The target is a DUF4440 domain-containing protein from Alphaproteobacteria.

Target sequence: MKIKNFFSQIIILLILLSPVKSTTLSEFEITKQLIWNKEIKIYKSRAESGLNYYINNTSQNYIGWPPGLEKPMGYDQLKLNQTKITFPNSEKIQLFFDNIVIEDNTAIIYYHTHRTVLPNGNKVNQRYHICHVWSKNKKNEWKLLGAMGRLVNSS

Starting minibinder sequence: MTEEELDRRADALADRYDAAIERGESNEAIIRLQVALQNEMRALMREGGYDLTDNEVFSLLSYLIVFKR

Modelled complex:
């Protein structure tokens, strides 16, 4: 059941063959895995601690543009949003990796999400395209610096 | 293989990730585990009749990890 549902959620876009991976991890692959793990934790932690993991992994210089906002928001607004979250919540979101670009201290990740249950338990069918910009700081920590999201209608 | 057996074995791979997080394993250990689980997931799905792309392997493992089982 779960595996069939997974495949029903995928849009198969590209048949580019990836090179056969070596027996050692490249710096690119290490960074890709690290950034993807951070994205997983952002969404996995929402049910238990809301935005805390997100905030702790976001630069104080962060500016993002979530779907539905007329203007971008900064780090202080992200922190304020955490104070408004109630627990527990029933939200269900699934993540689908699309691409990543890594250059020096910058990583730009592209993925899409599918929300099927709202925090209040209501069933929905909301799909988003996400772009996140990660930057490595002076302490060698990858922090979220920028974000853009859009709601994708089926039409 | 049955869909139930495939689901059960896929869940077991995601459970290994969750267990490593609960043990507080280092970032380096988690990265190595993620790669190993992705390779194991690809092989498992092939047994189940699915030939995954790299993106689908990434997505399937995270799908099971994030989606409460």
């Amino acid at each position: 059941m779960k595996i069939k549902n997974f495949f029903s959620q995928i849009i198969i876009l590209l048949i580019l063959l990836s090179p056969v991976k070596s027996t050692t991890l490249s710096e690119f692959e290490i960074t890709k895995q690290l950034i993807w793990n951070k994205e997983i934790k952002i969404y996995k932690s929402r049910a238990e601690s809301g935005l805390n993991y997100y905030i702790n992994n976001t630069s104080q210089n962060y500016i993002g543009w979530p779907p539905g906002l007329e203007k971008p928001m900064g780090y202080d607004q992200l922190k304020l949003n955490q104070t408004k979250i109630t627990f527990p919540n029933s939200e269900k979101i699934q993540l689908f990796f699309d691409n990543i670009v890594i250059e020096d201290n910058t990583a730009i990740i592209y993925y899409h999400t599918h929300r099927t249950v709202l925090p209040n338990g209501n069933k929905v069918n909301q799909r988003y395209h996400i772009c996140h910009v990660w930057s490595k700081n002076k302490k060698n920590e990858w922090k979220l610096l920028g974000a853009m999201g859009r709601l994708v209608n089926s039409s | 293989m049955t869909e139930e057996e495939l689901d059960r074995r896929a869940d077991a791979l995601a459970d290994r990730y969750d267990a490593a997080i609960e043990r507080g394993e280092s970032n380096e250990a988690i990265i190595r585990l993620q790669v190993a689980l992705q390779n194991e997931m690809r092989a498992l799905m092939r047994e189940g009749g699915y030939d995954l792309t790299d993106n689908e392997v990434f997505s399937l493992l995270s799908y099971l990890i994030v989606f409460k089982r």

All structures here, and all verdicts on whether a change helps, harms or preserves binding, are computed rather than measured.

Problem: Predict the direction in which E3I, in the binder's first helix, shifts affinity for the target.

Solution: Downward; predicted affinity drops. Binder E3 forms a salt bridge with target K4. Isoleucine lies against target M1, I3 and K4, and binder L64 gains contact with target K2, but an uncharged side chain cannot pair with the lysine's charge. The added packing apparently fails to repay that loss. The starting design remains the template, the design on which the next variant is built.

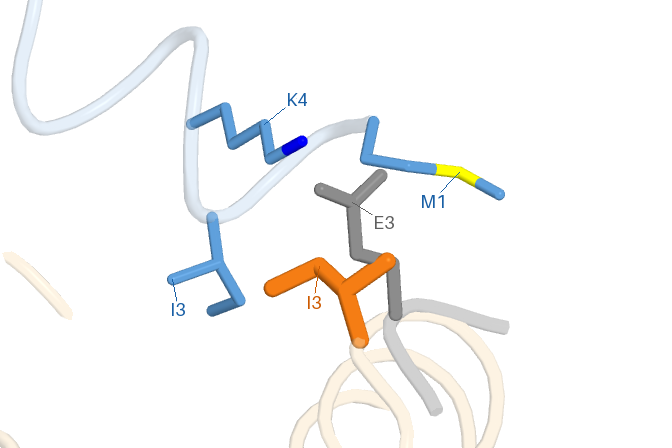
E3I is shown with the old side chain in gray, the new one in orange, and target M1, I3 and K4 in blue. The close-ups each come from a single predicted structure, whose polar contacts are dashed; the text counts only contacts that most of the models share.

Problem: Is F67N, in the loop after the binder's third helix, likely to be harmful to binding?

Solution: No, it is predicted to be beneficial. The phenylalanine rests against target K92 and Q94. Asparagine keeps the K92 contact and hydrogen bonds to the backbone of target I93, while binder V66 gains packing against target Y43. A small amide that can satisfy a backbone group probably suits this target strand better than an aromatic ring does. F67N joins the template.

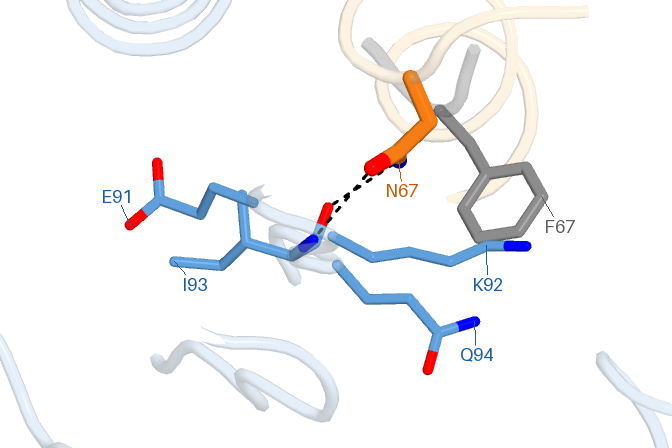
F67N is shown with target E91, K92, I93 and Q94.

Problem: In which direction does D7E, in the binder's first helix, push binding?

Solution: Steeply downward, according to the prediction. In the current template, binder D7 has no lasting contact with the target. Glutamate carries the same charge one methylene farther and reaches target M1 and I3. Bringing a carboxylate up to these nonpolar residues may be unfavorable, although the contacts do not account for so large a drop. The template keeps D7.

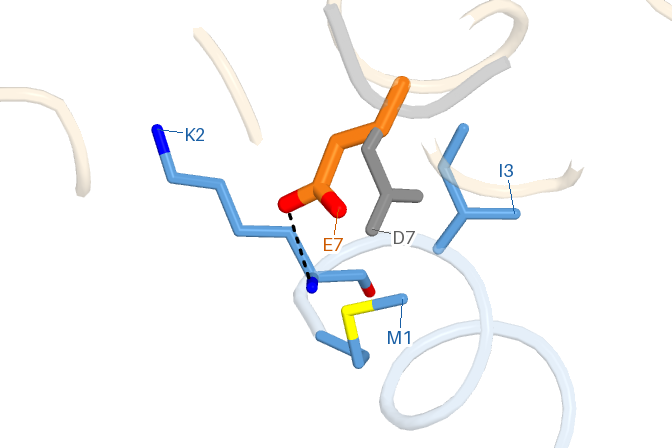
D7E is shown with target M1, K2 and I3.

Problem: Which way does D51F, in the loop between the binder's second and third helices, shift affinity?

Solution: Downward; affinity is expected to fall. The aspartate has no regular partner on the target, and phenylalanine only grazes target L14. Binder D7, F58 and Y63 gain contacts with target K2, Q33 and F6, respectively, while binder N55 loses a hydrogen bond to the backbone of target F97. One possible reading is that the loop trades a well-solvated residue for a ring with little to bury itself against. The replacement is dropped.

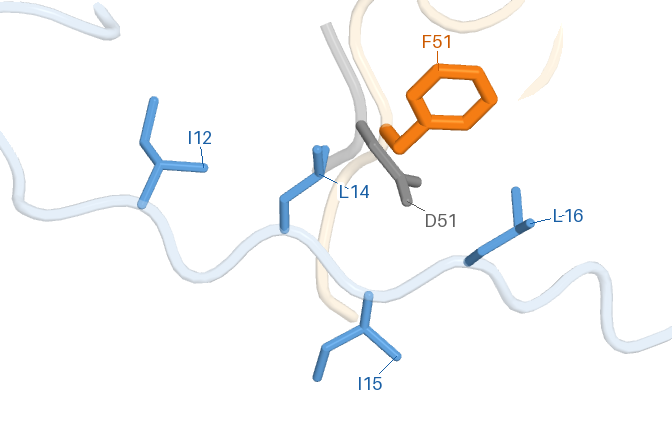
D51F is shown with target I12, L14, I15 and L16.

Problem: Is Y17F, in the binder's first helix, likely to harm binding?

Solution: No, it is predicted to be neutral. Removing the hydroxyl ends a hydrogen bond to target N37, and the ring meets target I40 instead. Elsewhere, the binder gains contacts with target K2 and L34, but its Q34 and N55 lose hydrogen bonds to the target backbone, and Q34 parts from target N37. The gains and losses may roughly cancel. The template keeps Y17.

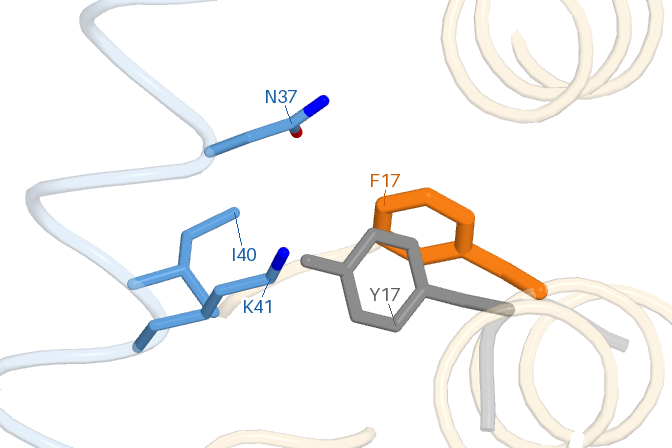
Y17F is shown with target N37, I40 and K41.

Problem: In which direction does L6W, in the binder's first helix, push binding?

Solution: Nowhere; computed binding stays about where it was. Binder L6 makes no consistent target contact in this template, whereas the larger tryptophan reaches target I3. The pairing is chemically reasonable, but an extra hydrophobic contact here seems to add little. The template is unchanged.

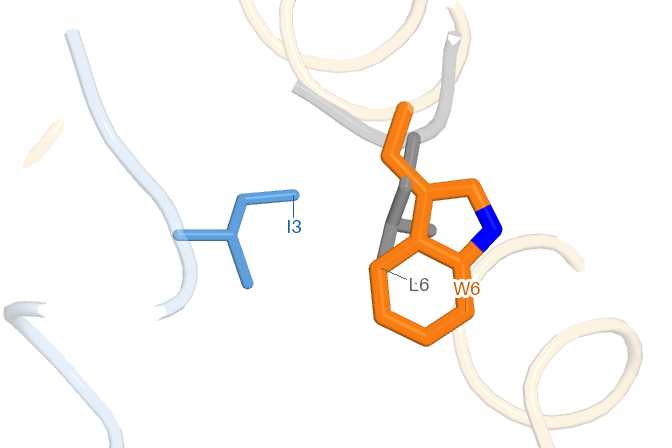
L6W is shown with target I3.

Problem: Predict how N27E, in the binder's second helix, shifts affinity.

Solution: Upward; predicted affinity rises. The asparagine has no settled target contact. Glutamate lies against target L34 and forms a salt bridge with target K38, one helical turn farther along. It probably fits because its methylenes can cover the leucine while its carboxylate meets the lysine. The gain comes even though binder N55 loses its hydrogen bond to the backbone of target F97. The template now carries N27E+F67N.

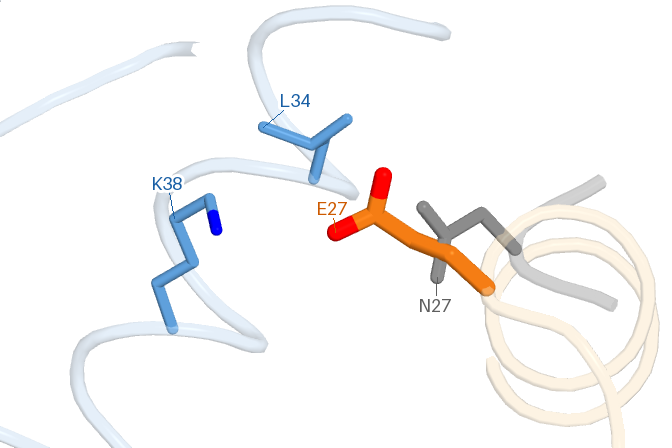
N27E is shown with target L34 and K38.

Problem: Is Y50L, in the loop after the binder's second helix, likely to be harmful to binding?

Solution: No, the modelled effect is neutral. Tyrosine touches both target I3 and F7, while leucine retains only F7. A smaller hydrophobic side chain appears sufficient, which suggests that neither the ring nor its reach to target I3 is essential. Y50 stays in the template.

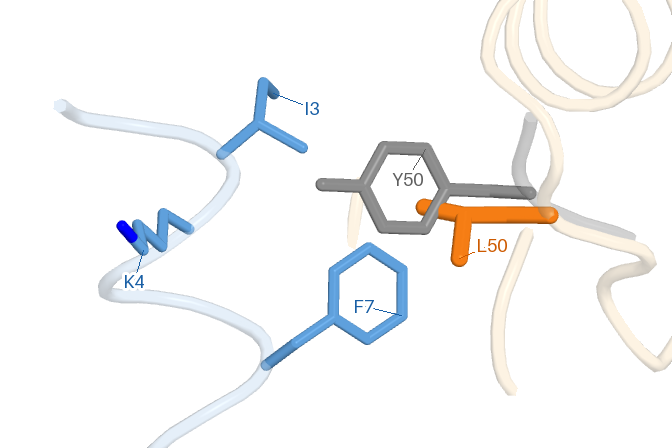
Y50L is shown with target I3, K4 and F7.

Problem: In which direction does E56V, early in the binder's third helix, push binding?

Solution: Downward, and the predicted loss is large. The glutamate only brushes target F6 and I10, and valine sits more firmly against F6. However, binder E27 loses its salt bridge to target K38, and binder Q34 loses its hydrogen bonds to target Q33. Valine is nonpolar and less favorable in a helix than glutamate, so it may disturb how the binder sits well beyond the replaced residue. The template keeps E56.

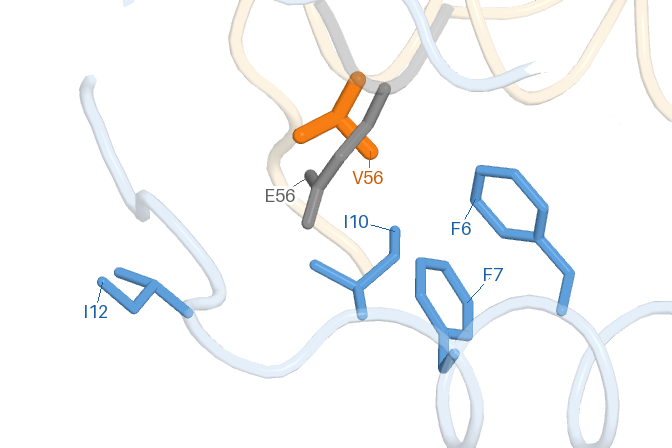
E56V is shown with target F6, F7, I10 and I12.

Problem: Predict the direction in which E56W, at the same binder position, shifts affinity.

Solution: Downward; computed affinity falls sharply. Despite its size, tryptophan makes only glancing contact with target F6, and the binder adopts a different pose. Since a small and a large hydrophobic residue both fare badly, the glutamate's charge or polarity may help to favor the template's pose. Its sparse direct contacts do not explain this sensitivity. E56 is again retained.

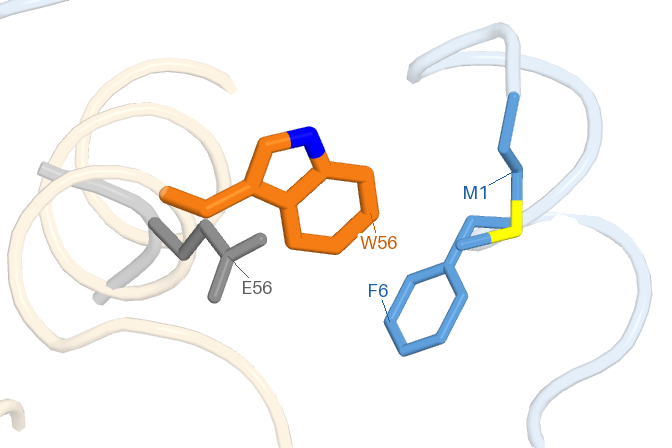
E56W is shown with target M1 and F6, with the old binder laid onto the new pose.

Problem: Is L52E, in the loop before the binder's third helix, likely to harm binding?

Solution: Yes, it is predicted to be very harmful. Leucine makes a hydrophobic contact with target F7. Glutamate finds no stable partner, and the pose changes. A carboxylate is costly to strip of water and gains little against a phenyl ring, so this replacement probably removes a nonpolar anchor. The template keeps L52.

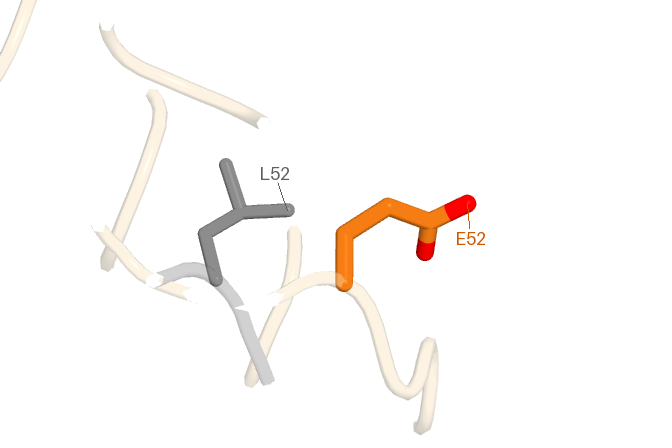
L52E is shown with the old binder laid onto the new pose and no target residue near enough to draw.

Problem: In which direction does L64T, in the binder's third helix, push binding?

Solution: Far downward, in the prediction. Leucine only skims target K2, and threonine has no persistent target contact. The salt bridge between binder E27 and target K38 also disappears. So faint a local contact hardly explains the drop. Leucine may instead support the binder's own structure, a role for which the polar, beta-branched threonine is less suited. The replacement is dropped.

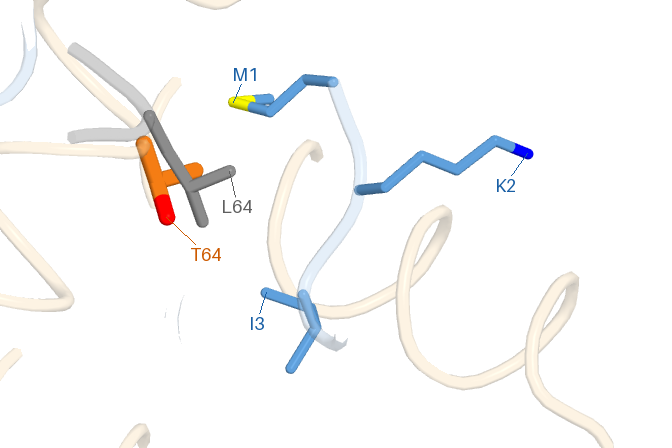
L64T is shown with target M1, K2 and I3.

Problem: Which way does F58M, in the binder's third helix, shift affinity?

Solution: Upward; affinity is expected to rise. Phenylalanine contacts target K32, Q33, W36 and F97. Methionine gives up Q33, keeps the others, and hydrogen bonds through its own backbone to target W36. Binder E3 and I31 gain contacts with target M1 and N37, respectively, although binder R42 comes near the like-charged target K21. The flexible side chain may let the helix settle better against the target's aromatic residues. The template becomes N27E+F58M+F67N.

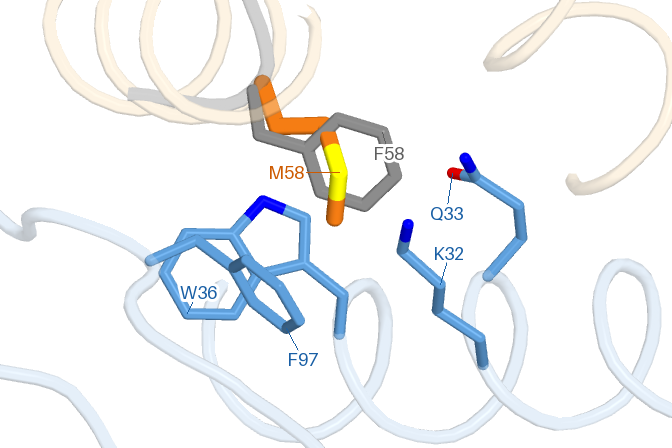
F58M is shown with target K32, Q33, W36 and F97.

Problem: Is Q34M, in the binder's second helix, likely to be harmful to binding?

Solution: No, it is computed to be neutral. Glutamine hydrogen bonds to the backbone and side chain of target Q33 and leans on target N37. Methionine makes only light contact with target Q33, W36, N37 and I40, and binder I31 loses its contacts with target Q33 and N37. The contacts do not explain why these losses cost so little. The template keeps Q34.

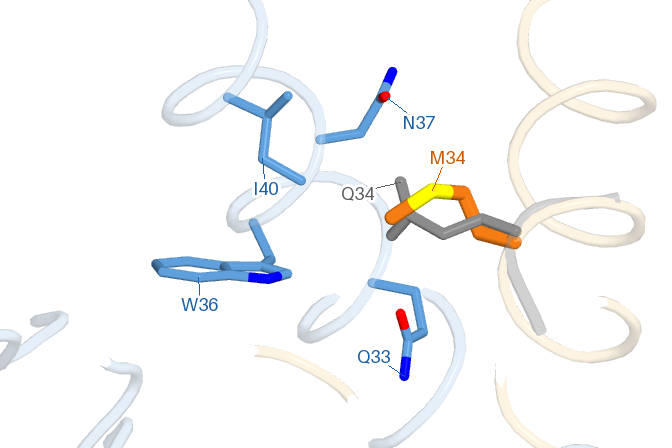
Q34M is shown with target Q33, W36, N37 and I40.

Problem: In which direction does S62A, in the binder's third helix, push binding?

Solution: Nowhere; predicted binding holds roughly steady. Both side chains fit against target W36 and I40, but alanine lacks serine's hydrogen bond to the backbone of target L95. The close approach of binder R42 to target K21 also ends. Either compact packing matters more here than the hydroxyl, or reduced repulsion may offset the lost bond. S62 stays in the template.

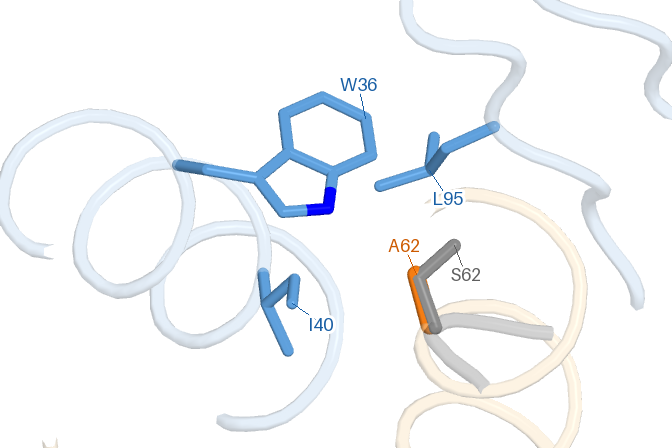
S62A is shown with target W36, I40 and L95.

Problem: Predict how Q34L, in the binder's second helix, shifts affinity.

Solution: In neither direction; modelled affinity is about the same. Leucine preserves the contact with target N37 but cannot make glutamine's hydrogen bonds to target Q33. Together with Q34M, this suggests that those bonds bring little net benefit, perhaps because they merely take the place of bonds to water. The template is unchanged.

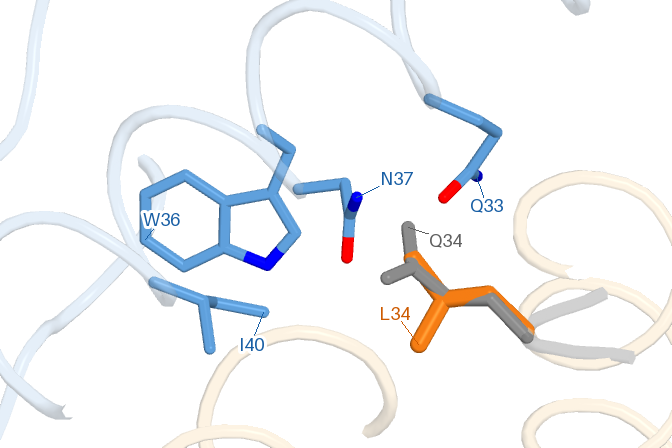
Q34L is shown with target Q33, W36, N37 and I40.

Problem: Is D7S, in the binder's first helix, likely to harm binding?

Solution: No, the expected effect is neutral. In this template the aspartate touches target M1, whereas serine just grazes target K2 and I3. Binder E3 and M45 lose contacts with target M1 and I3, respectively, and binder R42 is no longer close to target K21. Set beside D7E, which was tried on an earlier template, this suggests that a short side chain matters more here than a negative charge. D7 is retained.

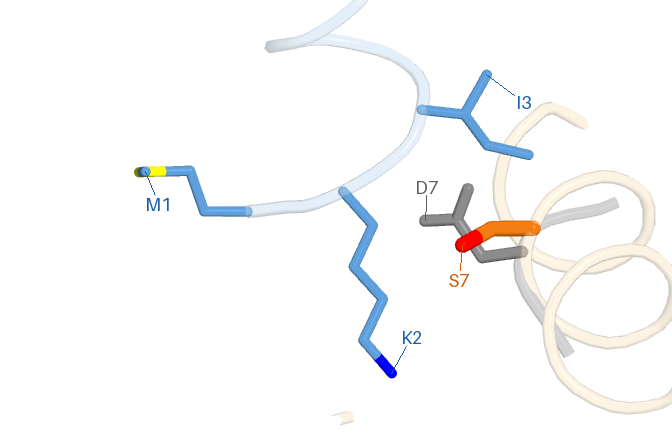
D7S is shown with target M1, K2 and I3.

The best design overall carries N27E+F58M+F67N. It is predicted to bind far better than the starting design, and its interface is modelled with confidence.

Final sequence: MTEEELDRRADALADRYDAAIERGESEEAIIRLQVALQNEMRALMREGGYDLTDNEVMSLLSYLIVNKR

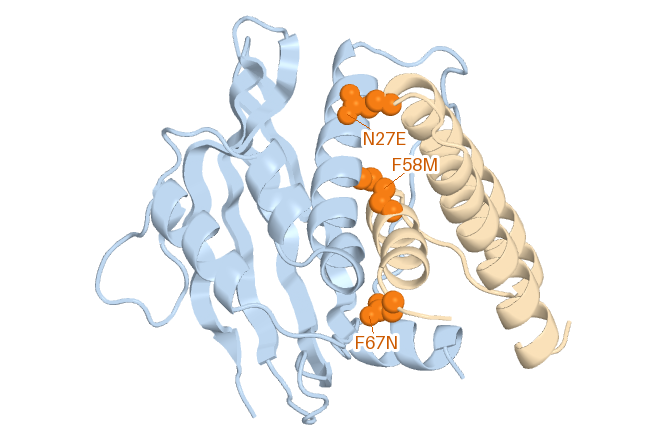
The whole final complex is shown with the target in pale blue, the binder in pale orange, and the side chains of N27E+F58M+F67N as orange spheres.

The predictions favor a binder whose third helix covers the target's hydrophobic F6, W36, I40 and F97 with side chains of modest size. Flexible methionine does better than phenylalanine at binder position 58, and either serine or alanine serves at 62. Polar residues link this part of the binder to the backbone of a target strand, with asparagine preferred over phenylalanine at 67. Binder N55 and S59 make similar bonds, though neither was varied. In the loop before this helix, the predictions favor hydrophobic side chains facing target F7: leucine at 52, and tyrosine or leucine at 50.

They also favor glutamates at binder positions 3 and 27, paired with target K4 and K38. Binder position 7 does best with a short side chain, while 17 and 34 can give up their hydrogen bonds at little predicted cost. The changes to avoid in the binder are isoleucine at 3, glutamate at 7 or 52, phenylalanine at 51, and hydrophobic replacements at 56. Binder E56 and L64 are both worth keeping despite their faint target contacts, since every replacement tried at either position brings a large predicted loss.